User: The target is the intracellular iron chaperone frataxin from Bacillus subtilis: MDVFSEYLAGIADPFHRERTEEVLTWIKNKYPNLHTEIKWNQPMFTDHGTFIIGFSVSKKHLAVAPEKVTIAHVEDDIVKAGYDYTEQLIRIPWNGPVDYTLLEKMIEFNILDKADCSTFWRK

The starting antibody Fv, its chains numbered sequentially and prefixed H: and L: (target residues have no prefix), is: VH: QVQLVQSGAEVKKPGSSVKVSCKASGYTFKDSYIEWVRQAPGQGLEWMGIIDPKYGVADYNQRFKGRVTITADESTSTAYMELSSLRSEDTAVYYCARSDAYGNYIIDLWGQGTLVTVSS VL: DIVMTQTPLSLSVTPGQPASISCRSSQSVDDIFGDISMHWYLQKPGQSPQLLIYEISNRASGVPDRFSGSGSGTDFTLKISRVEAEDVGVYYCMQEAPDTTTFGQGTKLEIK

Modelled complex:
């Protein structure tokens, strides 16, 4: 857990730290071609220089940011998972399960849809 | 009826401890957080800490430096806040509050408050 | 370590007139992804606090539309378009960060 180690150490709640580490490690292992970065103080994964998925920690949830297009694409799956969400992010409560199938859908959609993307964010 | 009912007022001497209870009813206790907030007479609100009753995990305001212990008993749907080494400035109304609203665990329900008076 | 500073600390308003309360945080309450952690509470005389506005601008259930919240970054405002007698109490802003939760000092609203 190279670039994420200092970020994870900064999470005071040991349960939140463990859950966040599990999610980040799972993505790193499943998608080894994604580059790991800390930008704007937040952990994220990129592919050929474009943003794929990012995370932030709050007191009550892990926020997942896959860009607006992707939220719209998987909205039915977010609702089925029972997560609160905005146009920009999904909130995974610490006291509930992580829907890894939803994470797979978002990451794989972004890898494919942004294969020709030459900017950090979608235009 | 969704409610939080707290234990009654207490008068304590400096250096002692107090333990306030907060009994939840009308909802699934383990699915929400319980937070503790105090209010000294004529003063504002001060956050003390939070517990996740599902995992028994608590987190605290560093201002109390280990004087606060928050616990939960799922079998009785009751949360507890214990404040040790009491001082006169700990005289306050102590509230428990549930965090469950709007899918993001925002505080939406408060107990009636428990007055703790610390006097010599 | 986030400090929430409210202004004014006291407000006296003629019924039917607007009111505005400011809250300033020492650090931004949202992140690059827009995860917002700033809320407003009202404590009416003799009562426990109640949720008024969540995540800057969303009214809690049962809150009249004369209440609105706005702001970003470090500067936030609660507005009451037409103050009514039932609005009397102390208004608190609150932020929630991973390792701390902080209330502003409170703004007492009175009817004159």

Model: All structures and binding changes here come from a model's predictions for each variant, not from measurements.

User: What happens with H:V57T and H:N104P?

Model: Predicted binding is about the same, so the starting design remains the running best. The hydroxyl of H:T57 in CDR-H2 hydrogen bonds to D13, which valine only grazes, and the residue also meets F15. In CDR-H3, proline gives up the asparagine's packing against R91, so gains and losses may cancel.

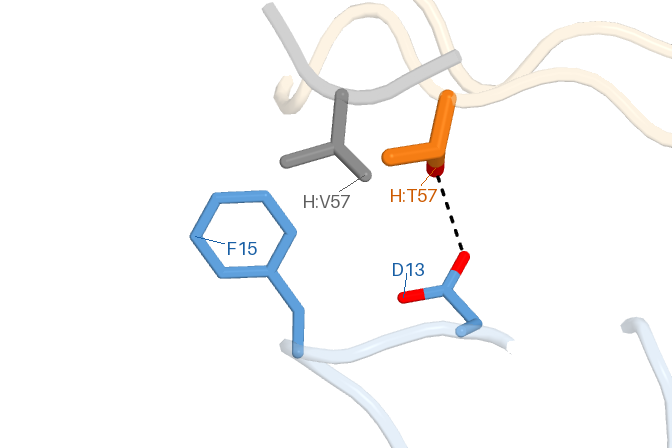
H:V57T is shown near D13 and F15, with the old side chain gray, the new one orange and target residues blue. These views use one predicted model apiece and draw its polar contacts as dashes; a bond that most other predictions lack is treated as absent in the text.

User: How about H:Y105F, L:I32P and L:T101S?

Model: The modelled interface improves, and this becomes the running best. H:F105 loses the tyrosine's hydrogen bond to N95 but still lies against K60 and P93. L:P32 keeps the W40 contact and adds W121, while L:S101 hydrogen bonds to K59, which threonine hardly reaches. No single substitution can be credited.

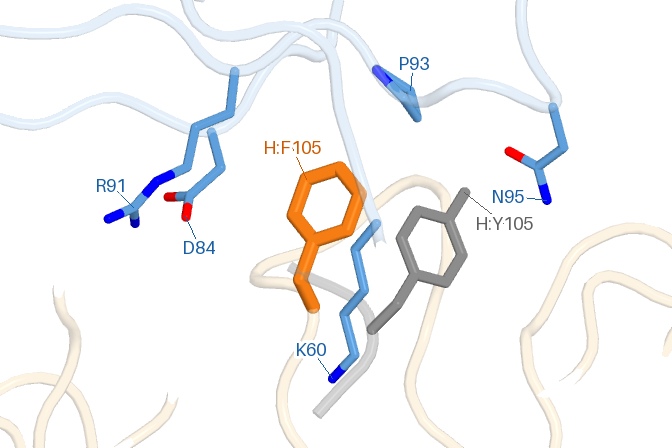
H:Y105F is shown among K60, R91, P93 and N95.

User: What does a step with H:I107M and L:G34I do?

Model: It is predicted to stabilize the complex, and both substitutions carry forward. In CDR-L1, isoleucine supplies a side chain that rests against Q42, where glycine has none, and its neighbours gain backbone hydrogen bonds to Q88 and S56. Neither residue at H:107 makes a lasting target contact, so any contribution there is unexplained.

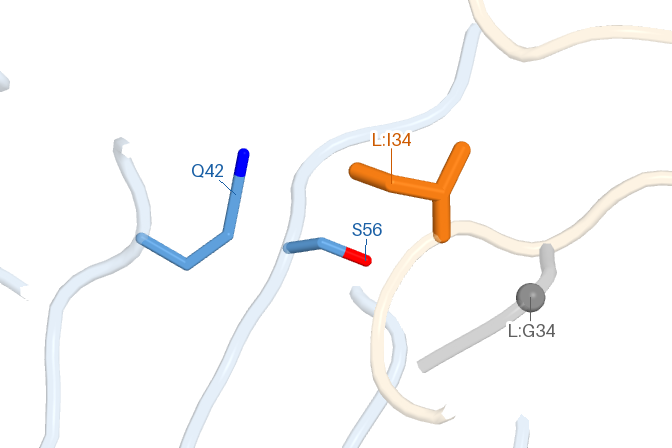
L:G34I is shown beside Q42 and S56, with the old binder overlaid on the new pose.

User: And H:D52F with H:V57K?

Model: The model finds little difference, and neither is kept. Phenylalanine sits more fully against N95 than aspartate does, but H:K54 loses its hydrogen bond to that residue's backbone. H:K57 touches D13 as valine does, forming no salt bridge despite the opposite charges.

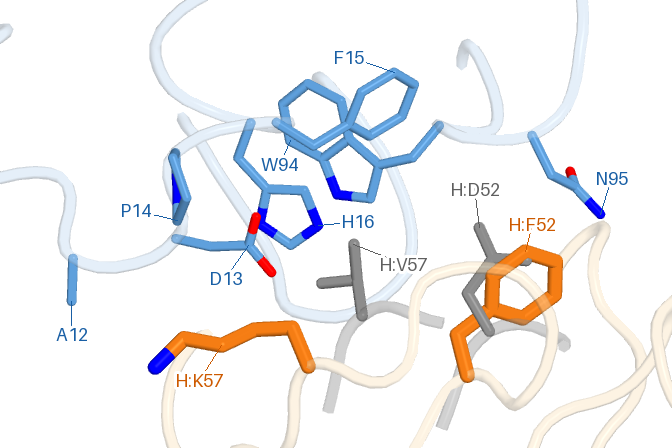
H:V57K and H:D52F appear with D13, F15, W94 and N95.

User: What follows from H:Y33S, H:K54S and H:N104D?

Model: Predicted binding is weaker, so the running best stands. The serines seem too short: H:S33 loses the tyrosine's packing and hydrogen bond with K60, and H:S54 loses the lysine's bond to the N95 backbone. H:D104 also brings a negative charge close to D84. Any of these could contribute.

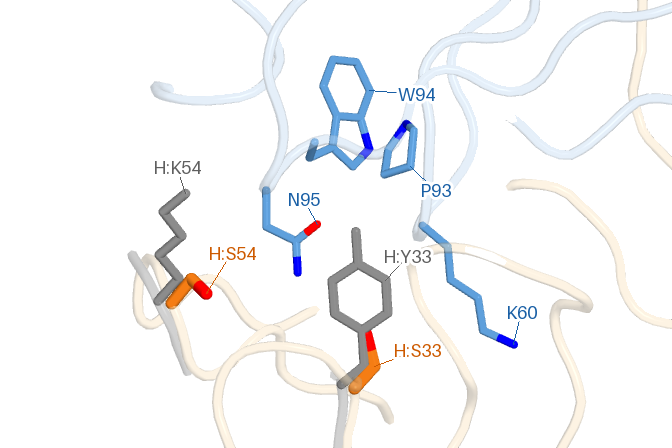
H:Y33S and H:K54S are drawn with K60, P93, W94 and N95.

User: Suppose the substitutions are H:Y33F, H:A101G and L:D35Y.

Model: This variant is less likely to bind, by the model, and is dropped. L:Y35 lies against H61, T86 and R91, but forfeits the aspartate's salt bridge to R91 and hydrogen bond to H61, plausibly a poor trade at a charged site. H:F33 cannot bond to the K60 backbone, and H:G101 loses faint contacts with P93 and N95.

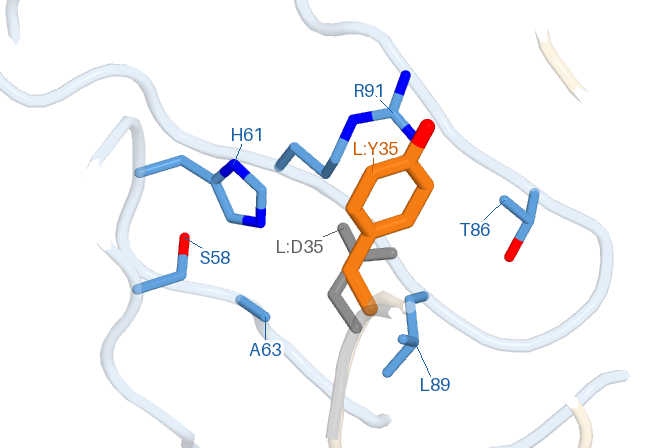
L:D35Y is shown with H61, T86, L89 and R91.

User: What if H:Y33F comes with L:E96D instead?

Model: The modelled interface holds roughly level, and the running best is unchanged. H:F33 again keeps its K60 packing without the hydrogen bond, and the shorter acid in CDR-L3 still forms salt bridges with K59 and K60. This suggests that the missing hydroxyl alone does not explain the previous step.

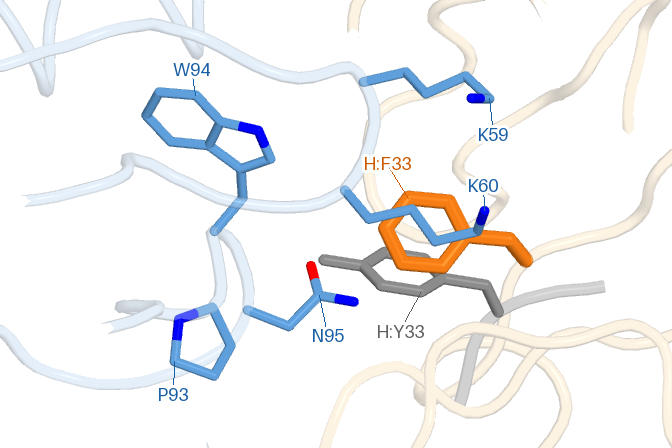
H:Y33F appears with K59, K60 and N95.

User: How do H:D52N and H:Y102F fare?

Model: The design is predicted to bind more tightly and becomes the running best. The amide of H:N52 hydrogen bonds to N95, which aspartate only brushes. H:F102 gives up the tyrosine's G96 contact and bond to the N95 backbone, and rests on P93 and N95. H:K30 and H:A101 also engage N95, suggesting that the pair improves the fit around this loop.

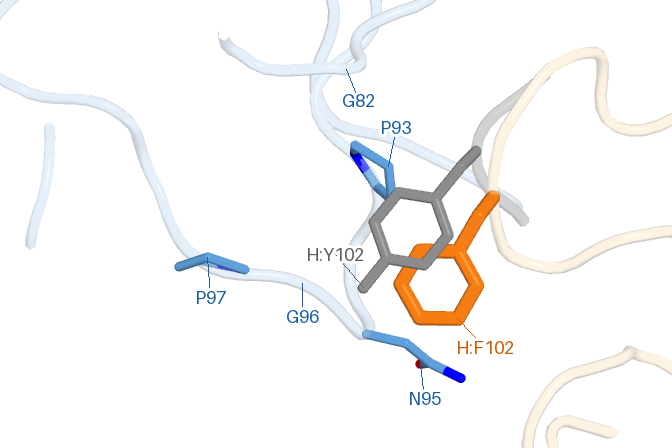
H:Y102F is shown beside P93, N95 and G96.

User: What about H:Y55T and H:V57N?

Model: Predicted binding hardly shifts, so neither carries forward. Threonine keeps the tyrosine's contact with F15, and asparagine keeps the valine's contacts with D13 and F15. This patch apparently does not require an aromatic partner.

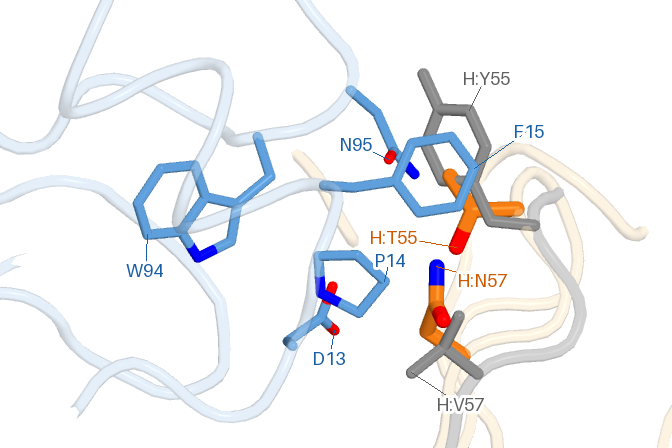
H:V57N and H:Y55T are drawn near D13, P14 and F15.

User: What is the effect of H:I50Q with L:P98L?

Model: The modelled interface deteriorates sharply, and both are discarded. L:P98 sits against S58 and shares a main-chain hydrogen bond with K59, whereas leucine only skims that stretch, perhaps because proline's rigidity shapes CDR-L3. H:Q50 hydrogen bonds to K59 but loses the isoleucine's K60 contact. K60 also loses its H:E35 salt bridge and H:Y33 packing, so the pair seems to disrupt the site around both lysines.

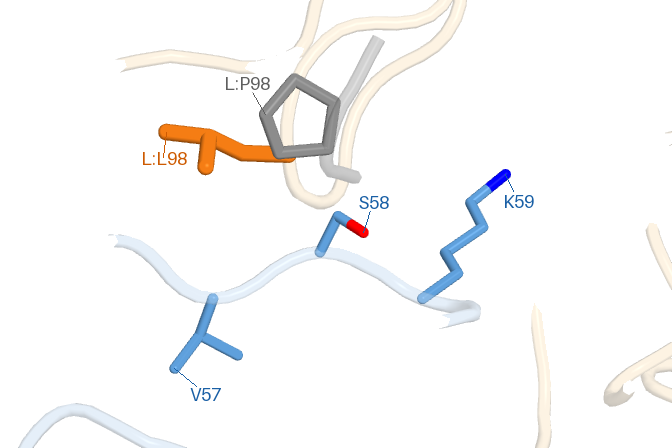
L:P98L is shown alongside V57, S58 and K59.

User: And a step with H:K54E, H:G103H and L:E55D?

Model: By the model, binding is about as likely as before, and the running best stays. L:D55 in CDR-L2 keeps the R91 salt bridge without the glutamate's closeness to negative D84, and H:H103 adds a hydrogen bond to D84. H:E54, however, loses the bond to the N95 backbone, possibly offsetting those gains.

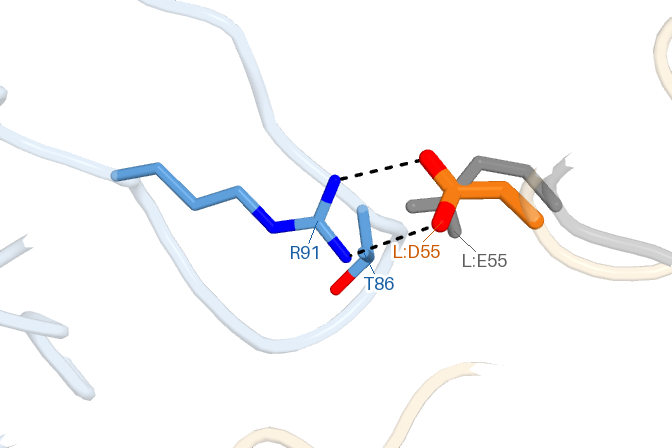
L:E55D appears with T86 and R91.

User: What comes of H:V57T paired with L:F33I?

Model: Predicted binding is stronger, making this the running best. H:T57 adds a hydrogen bond to D13 while retaining the valine's packing. L:I33 keeps Q42, A65, W121 and the backbone bond to S56, but sheds the ring's contacts with W40, M44 and F51. The contacts do not show why that would help, and H:V57T also occurs in the neutral first step, so credit stays with the pair.

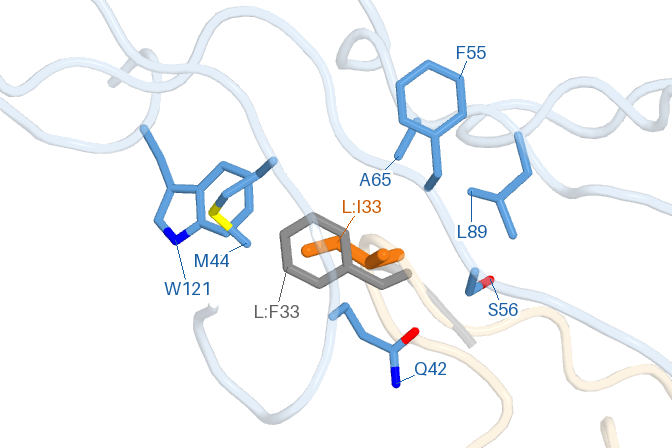
L:F33I is shown among Q42, M44, S56, A65 and W121.

User: How about L:D30T and L:I34R?

Model: The complex's predicted stability is essentially unchanged, and neither is adopted. L:T30 loses only a marginal contact with Q88. Arginine lies against Q42 as isoleucine does, so that spot seems to accept quite different side chains.

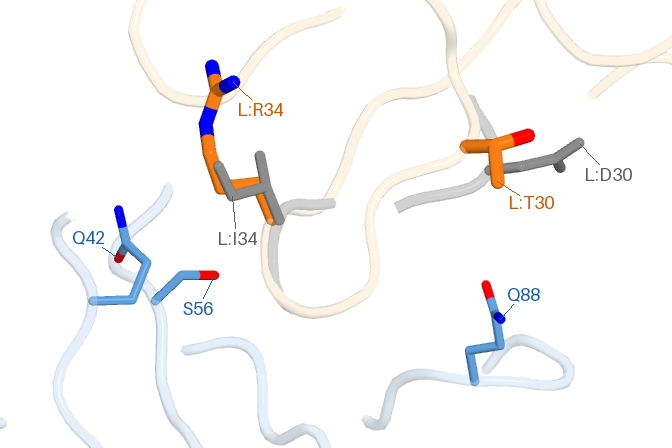
L:I34R and L:D30T are drawn with Q42, S56 and Q88.

User: What do H:N52D and L:I33F do?

Model: Together they are predicted to destabilize the complex greatly, so the running best is retained. H:D52 touches N95 without the amide's hydrogen bond, and the bonds from H:K30 to N95 and H:T57 to D13 disappear too. L:F33 regains W40, M44 and F51, yet that wider contact does not rescue the design. Both residues occur in earlier running bests, so the size of the drop may depend on context.

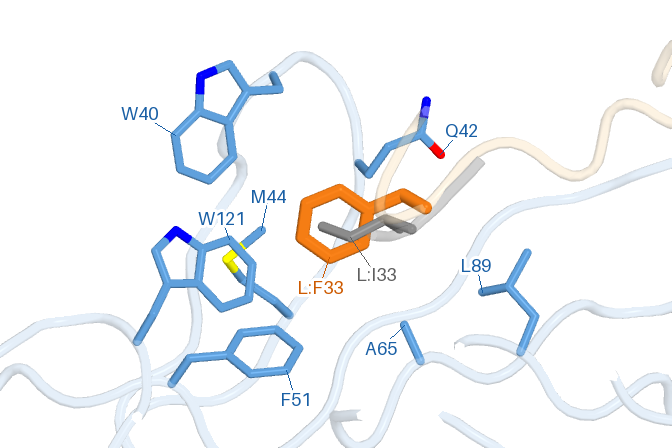
L:I33F is shown with W40, M44, F51 and W121.

User: Which design is best overall?

Model: It carries H:D52N, H:V57T, H:Y102F, H:Y105F, H:I107M, L:I32P, L:F33I, L:G34I and L:T101S. Its interface is confidently modelled, and it is predicted to bind far more tightly than the start: VH: QVQLVQSGAEVKKPGSSVKVSCKASGYTFKDSYIEWVRQAPGQGLEWMGIINPKYGTADYNQRFKGRVTITADESTSTAYMELSSLRSEDTAVYYCARSDAFGNFIMDLWGQGTLVTVSS VL: DIVMTQTPLSLSVTPGQPASISCRSSQSVDDPIIDISMHWYLQKPGQSPQLLIYEISNRASGVPDRFSGSGSGTDFTLKISRVEAEDVGVYYCMQEAPDTSTFGQGTKLEIK

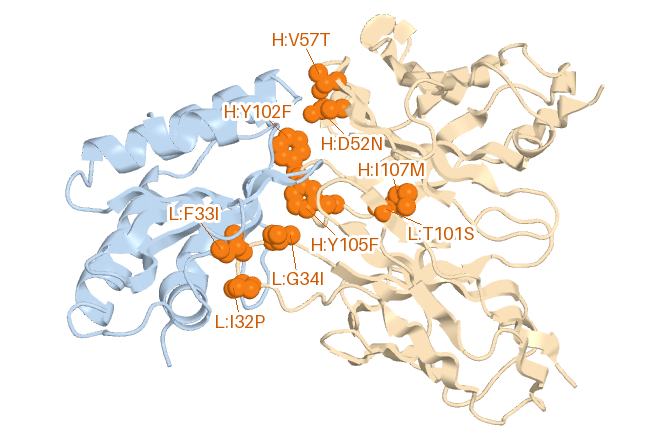
The whole final complex shows the target in pale blue and the binder in pale orange, with side chains that differ from the start as orange spheres.

User: What does this target want from a binder?

Model: The predictions favor surrounding K59 and K60 with acids at H:35 and L:96, aromatic rings at H:33, H:47 and H:105, isoleucine at H:50, proline at L:98 and a small hydrogen-bonding residue at L:101. R91 suits acids at L:35 and L:55. Around P93 and N95, the favored combination is an amide at H:52, lysine at H:54 and phenylalanine at H:102, while threonine at H:57 serves D13. Nonaromatic, hydrophobic residues from L:32 to L:34 cover Q42, A65 and W121.

The predictions argue against trimming H:Y33 and H:K54 to serine, adding an acid near D84, trading L:D35 for an aromatic, replacing H:I50 and L:P98, or restoring H:D52 with L:F33. Every step combines substitutions, so these preferences for individual positions remain inferences.